Engineer: The target is a PqqD family protein from Nocardioides: MTTYAIADDIAWVSREELDAGGLPVAYVAPLPHGPAVVLEGSACLVWLLVAQGGTLEEIVEEAAELAGLAPSEVAADVEVLLTDLVAMGVVRTQ

The starting binder is a nanobody, numbered sequentially along its chain: QVQLVESGGGLAKPGGSLRLSCVATGTIPRIISMGWYRQAPGKDRELVAEITSGGTITYADSVKGRFTISRDDAKNAVYLQMSDLKSEDTAVYYCNIWLLIVHGPFGYLHEYWGQGTRVTVSS

Analyst: All structures and outcomes here are computed predictions, untested by experiment.

Engineer: Is it correct to say that the binder's H103K variant outperforms the starting design?

Analyst: Incorrect; it is predicted to underperform by a wide margin. His103, in the binder's CDR3 loop, rests against target Val80 and Asp84 and hydrogen-bonds to the latter. Lysine gives no reliable binding pose, so a flexible positive side chain seems a poor substitute for the compact ring.

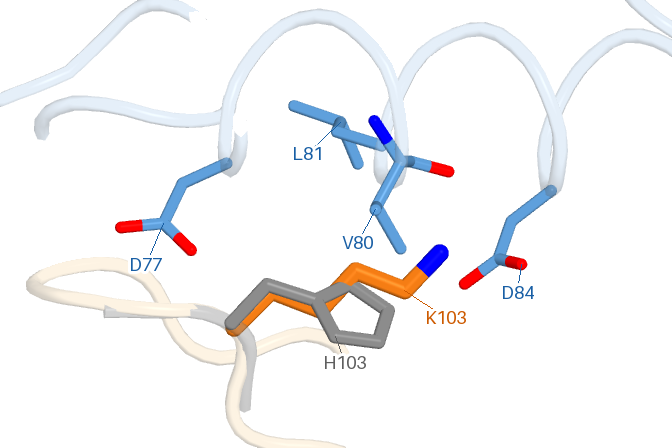
H103K is overlaid on the earlier pose, with the old side chain gray, the new one orange, and target Asp77, Val80, Leu81 and Asp84 blue. Dashes in these pictures mark polar contacts in a single prediction; only those that persist from model to model count as bonds in the text.

Engineer: Is it true that G54D would leave binding unaffected?

Analyst: No, predicted binding rises, and this becomes the current lead. Neither glycine nor aspartate at this CDR2 position makes lasting contact with the target, so contacts don't explain the gain.

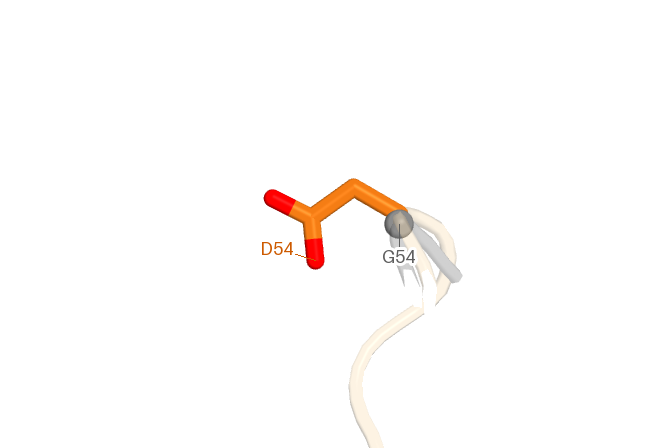
G54D is shown, with no target residue near enough to draw.

Engineer: Assess whether I101V damages binding.

Analyst: It doesn't; predicted binding is stable. Either side chain only grazes target Asp84 from CDR3, which may be why trimming a carbon matters little. The current lead keeps Ile101.

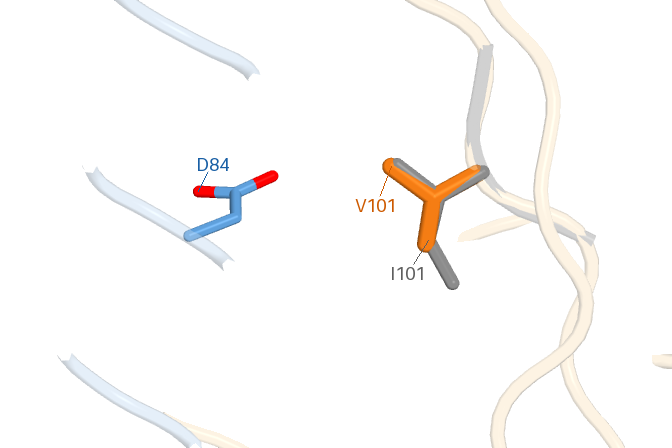
I101V is shown with target Asp84.

Engineer: Is the P105S variant going to bind worse?

Analyst: Yes, far worse in the prediction. Binder Pro105 lies against target Asp77. Serine trades that for a backbone hydrogen bond to target Ser42, and binder His110 reaches target Pro35, but the backbone bond between binder Gly107 and target Glu40 disappears. Proline's rigidity may hold the loop in shape.

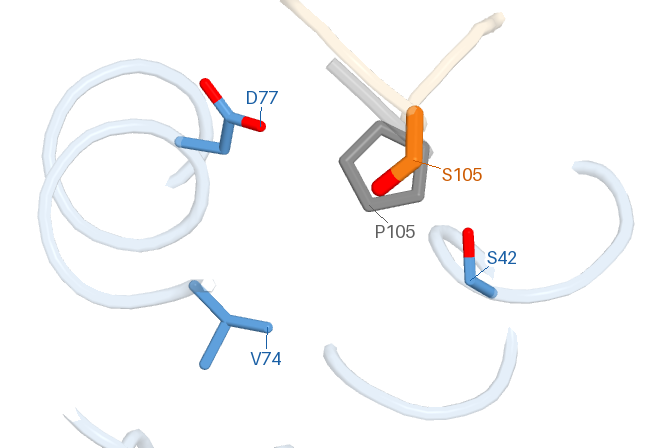
P105S is shown with target Ser42, Val74 and Asp77.

Engineer: Should E111M be considered a downgrade from the current lead?

Analyst: Yes, a large predicted downgrade. Methionine keeps this CDR3 position's contacts with target Pro35 and Ala36, including the backbone pairing, and binder His103 gains target Leu81. However, it cannot make glutamate's additional hydrogen bond to the Ala36 backbone, a plausible cause of the drop.

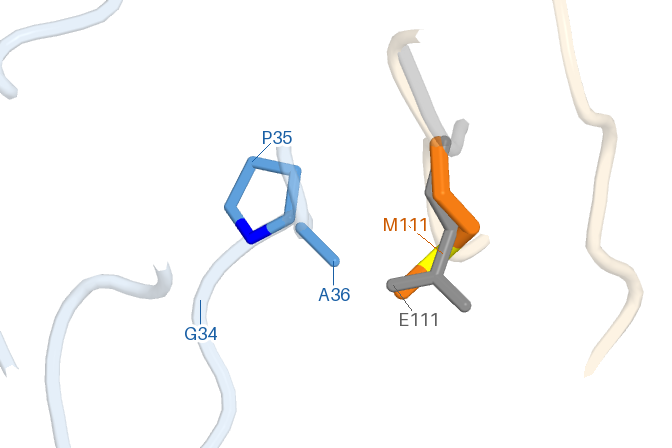
E111M is shown with target Gly34, Pro35 and Ala36.

Engineer: Could F106W with E111F cost the binder some of its grip?

Analyst: Yes, the predicted grip loosens greatly, and no dependable pose emerges. Binder Phe106 normally nestles among the target's helix residues Ser42, Ala43, Val46, Val74, Asp77, Val78 and Leu81. Tryptophan may crowd that pocket, while phenylalanine at 111 cannot supply glutamate's side-chain bond. This round cannot separate the two.

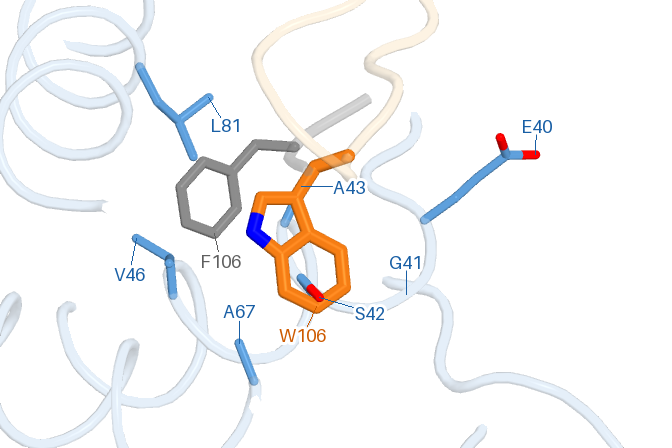
F106W is overlaid on the earlier pose, near target residues including Ser42, Ala43, Val46 and Leu81.

Engineer: Is it correct that G104N with L109V outperforms the current lead?

Analyst: Incorrect; it is predicted to underperform badly. In the current lead's CDR3, Gly104 skims target Asp77, while Leu109 lies against target Val38 and pairs with its backbone. The variant cannot be placed reliably. The loop may need glycine's freedom to turn, leucine's reach, or both.

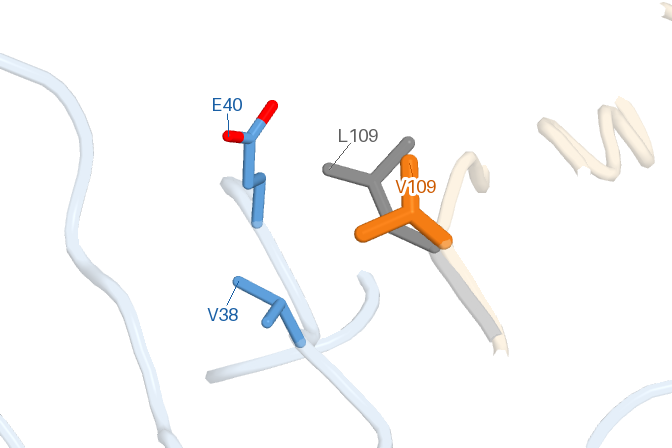
L109V is shown with target Val38 and Glu40.

Engineer: Would I32D leave binding unaffected?

Analyst: No, binding is expected to rise, and Asp32 joins Asp54 in the current lead. This CDR1 position goes from hydrophobic to charged without a persistent target contact either way, leaving the benefit unexplained.

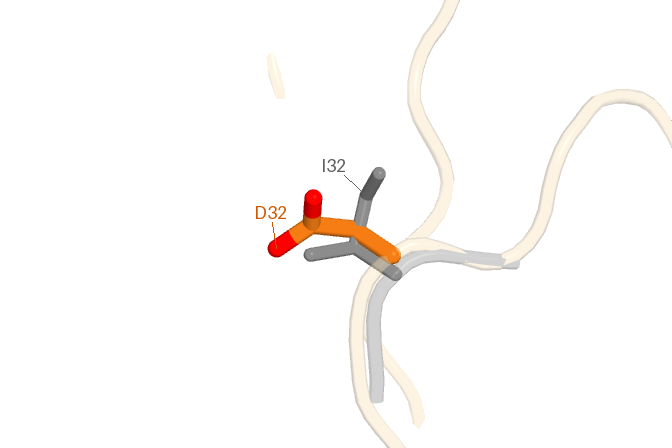
I32D is shown, with no target residue within drawing range.

Engineer: Assess whether H110A damages binding.

Analyst: It doesn't; computed binding is stable, though the change isn't adopted in this round. Binder His110 touches target Val37 and Met88, whereas alanine only brushes Ala36 and Met88. Binder His103 and Tyr108 also lose packing against target Asp84 and Val37, respectively, so these contacts appear dispensable.

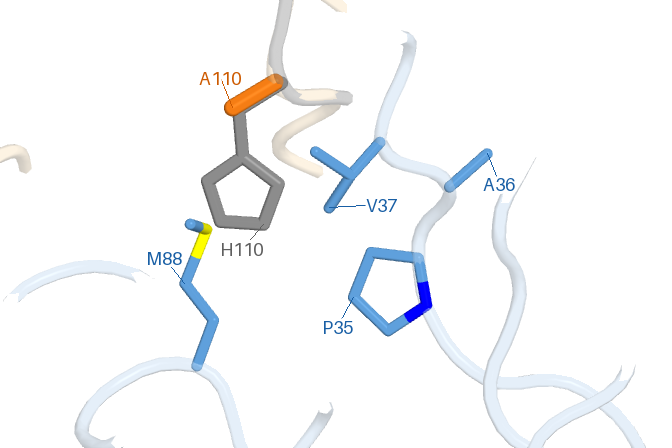
H110A is shown with target Pro35, Ala36, Val37 and Met88.

Engineer: Is the G107N variant going to bind worse?

Analyst: No, about equally by prediction, so the current lead stands. Asparagine preserves the bond to target Glu40, which uses backbone atoms and so needs no particular side chain.

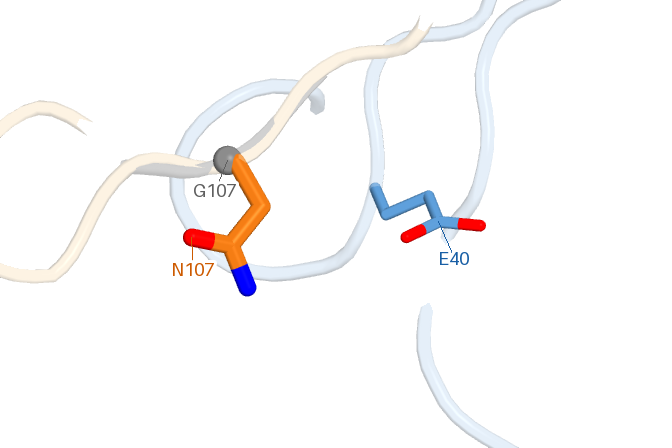
G107N is shown with target Glu40.

Engineer: Should F106W alone be considered a downgrade?

Analyst: Yes, a severe one as modelled. Tryptophan still occupies the pocket but loses target Val46. Binder Gly107 loses its bond to target Glu40, although binder His110 picks up target Pro35. The larger ring probably seats poorly and shifts the neighbouring backbone.

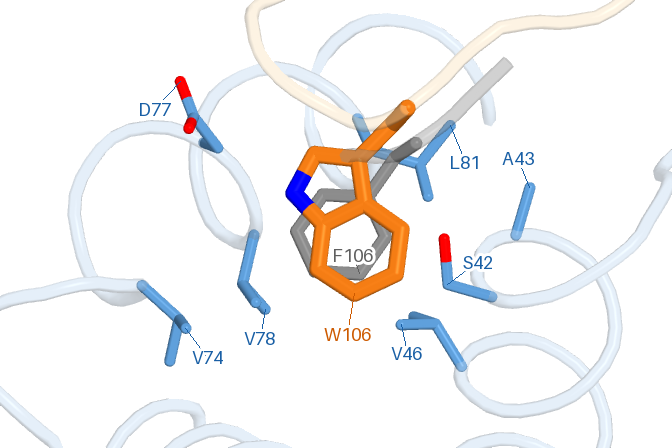
F106W is shown among target Ser42, Ala43, Val46, Val74, Asp77, Val78 and Leu81.

Engineer: Could F106I with H110Y cost the binder some grip?

Analyst: Yes, the modelled grip loosens sharply. Isoleucine retains only target Ala43, Asp77 and Leu81, and binder Gly107 again loses its backbone bond. Tyrosine keeps histidine's contacts and adds target Pro35. An underfilled pocket is a plausible cause, but neither change is isolated.

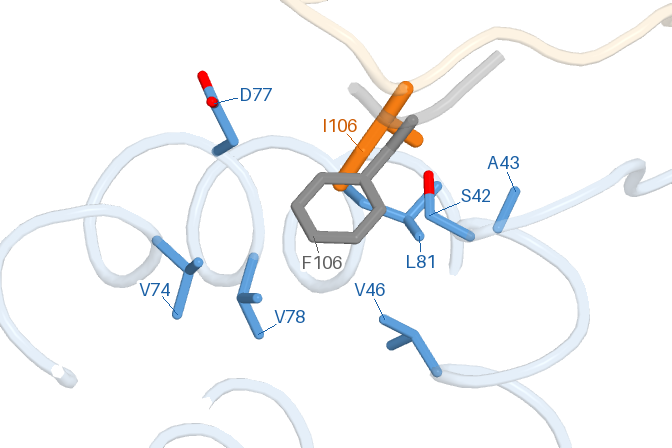
F106I is shown among target Ser42, Ala43, Val46, Val74, Asp77, Val78 and Leu81.

Engineer: Is it correct that H110A with Y112K outperforms the current lead?

Analyst: Correct; it is predicted to bind better, and both changes carry forward. Alanine again only brushes the target, and binder His103 loses its packing against target Asp84, while framework Trp113 gains contact with target Pro35. CDR3 position 112 has no lasting contact before or after. Since H110A alone is neutral, lysine seems to help, perhaps indirectly or together with alanine.

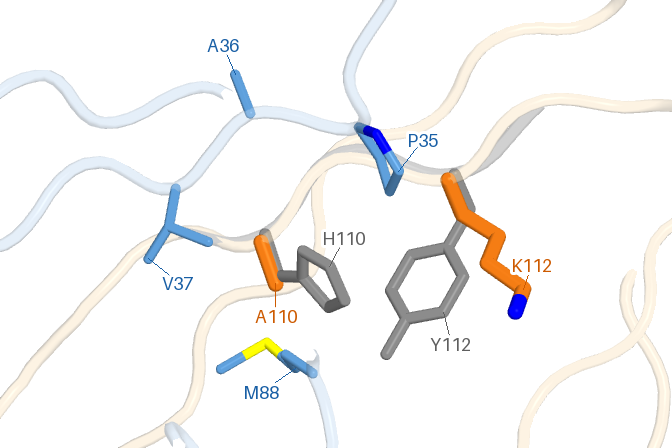
H110A and Y112K are shown with target Pro35, Ala36, Val37 and Met88.

Engineer: Is it true that G107V would leave binding unaffected?

Analyst: Yes, essentially unaffected in the prediction, and glycine stays. The backbone bond to target Glu40 survives, and binder Pro105 adds one to target Ser42. There appears to be room even for a branched side chain.

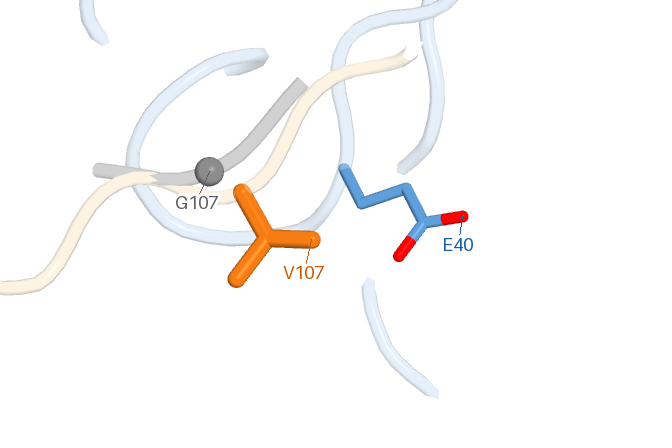
G107V is shown with target Glu40.

Engineer: Assess whether P105R with G107N damages binding.

Analyst: It does; predicted binding suffers. Arginine lies against target Leu69 instead of Asp77, while asparagine keeps the backbone bond to target Glu40 and adds another hydrogen bond to it. G107N alone is neutral on an earlier lead, so suspicion falls on replacing proline.

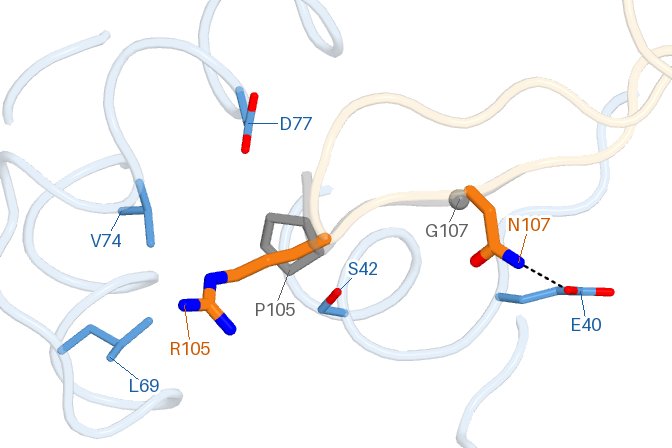
P105R and G107N are shown with target Glu40, Ser42, Leu69, Val74 and Asp77.

Engineer: Is the F106Y variant going to bind worse?

Analyst: No, it is expected to bind about equally, and phenylalanine stays. Tyrosine touches the same target residues, Ser42, Ala43, Val46, Asp77, Val78 and Leu81, suggesting that the pocket suits a single aromatic ring.

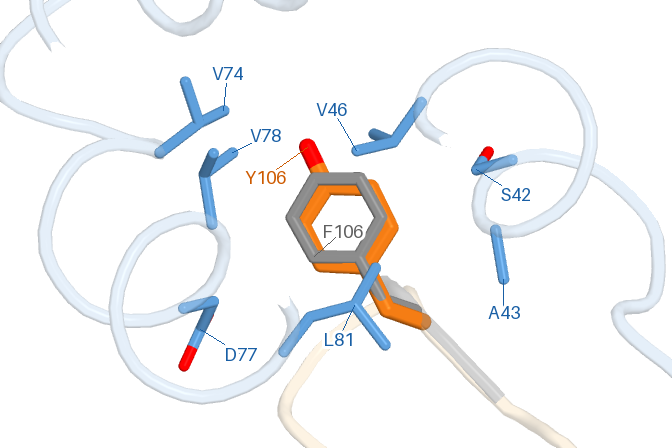
F106Y is shown among target Ser42, Ala43, Val46, Val74, Asp77, Val78 and Leu81.

Engineer: Should P105W with A110G be considered a downgrade?

Analyst: Yes, a steep predicted downgrade. Tryptophan leaves target Asp77 for Ala67 and Leu69, with a backbone bond to Ser42, and glycine loses alanine's light touch on target Met88. Binder His103 regains packing against target Asp84, but binder Gly107 loses its backbone bond. Either change could make the loop less rigid.

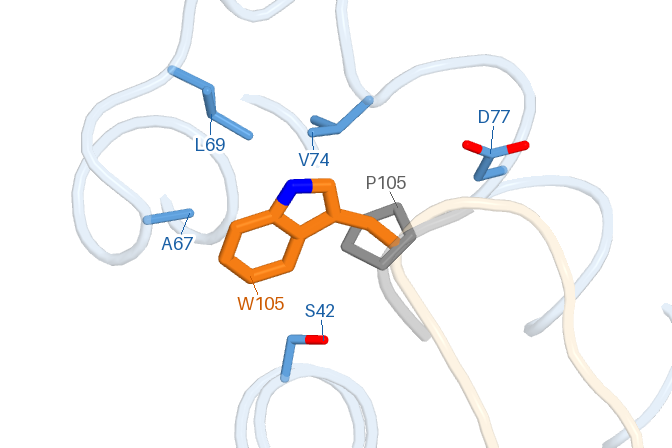
P105W is shown with target Ser42, Ala67, Leu69, Val74 and Asp77.

Engineer: Could G104N with L109I cost the binder some grip?

Analyst: Yes, the computed grip loosens a great deal. Asparagine skims target Asp77 as glycine does, and binder Pro105 gains a backbone bond to target Ser42. Isoleucine keeps the backbone pairing with target Val38 but loses leucine's packing there. Both variants carrying G104N also put a beta-branched residue at 109, so the cause stays ambiguous.

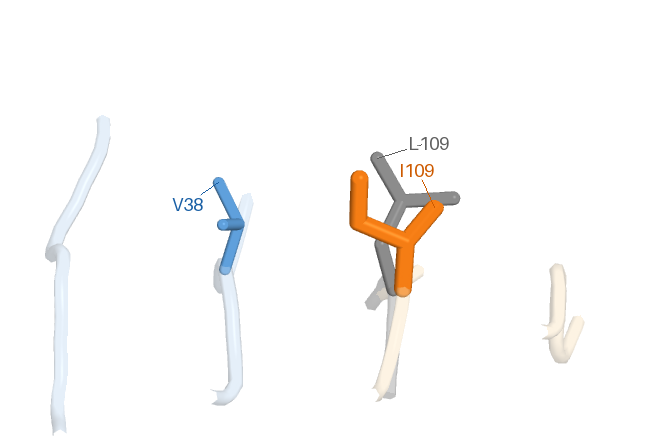
L109I is shown with target Val38.

Engineer: Is it correct that F106M outperforms the current lead?

Analyst: Incorrect; it is predicted to underperform. Methionine reaches most of the pocket but misses target Ala43, while binder Pro105 gains a backbone bond to target Ser42. A flexible chain probably fills the space less well than a flat ring.

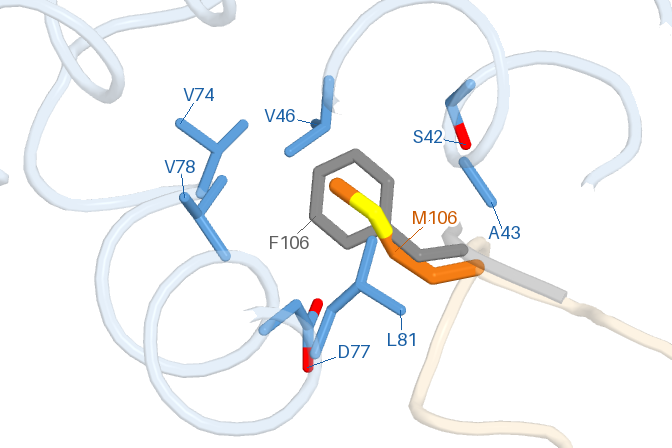
F106M is shown among target Ser42, Ala43, Val46, Val74, Asp77, Val78 and Leu81.

Engineer: Which design is best overall?

Analyst: The one carrying I32D, G54D, H110A and Y112K, which has a confidently modelled interface and is predicted to bind far better than the start: QVQLVESGGGLAKPGGSLRLSCVATGTIPRIDSMGWYRQAPGKDRELVAEITSDGTITYADSVKGRFTISRDDAKNAVYLQMSDLKSEDTAVYYCNIWLLIVHGPFGYLAEKWGQGTRVTVSS

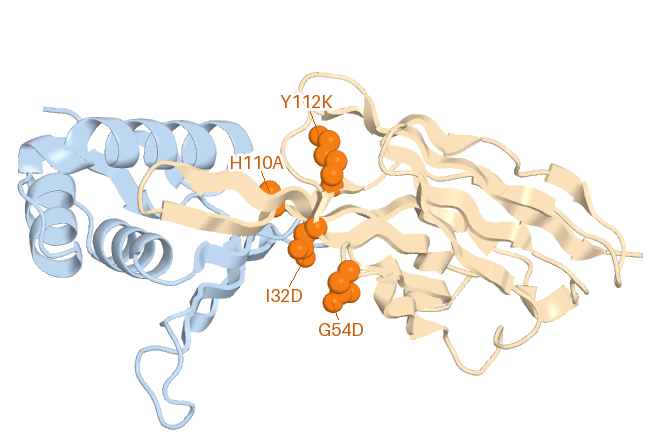
The final complex is shown with the target pale blue, the binder pale orange and the changed side chains as orange spheres.

Engineer: What does this target want from a binder?

Analyst: The predictions favor a CDR3 whose backbone at 107, 109 and 111 pairs with the target strand at Glu40, Val38 and Ala36. They favor phenylalanine or tyrosine at binder position 106 to fill the pocket between helices, proline at 105, and the hydrogen-bonding side chains of His103 and Glu111. Binder Gly104 and Leu109 are best kept, though they are only changed together. Binder Tyr108 spans the target's strand and helix, and Trp98 and Trp113 add packing, but none of these is varied.

Binder positions 101, 107 and 110 tolerate some substitution, and every predicted gain involves a charged residue placed outside the direct contacts, at 32, 54 or 112. The predictions argue against tryptophan or non-aromatic residues at 106, against replacing Pro105, and against changes that break the backbone bond to target Glu40, even when new contacts appear elsewhere.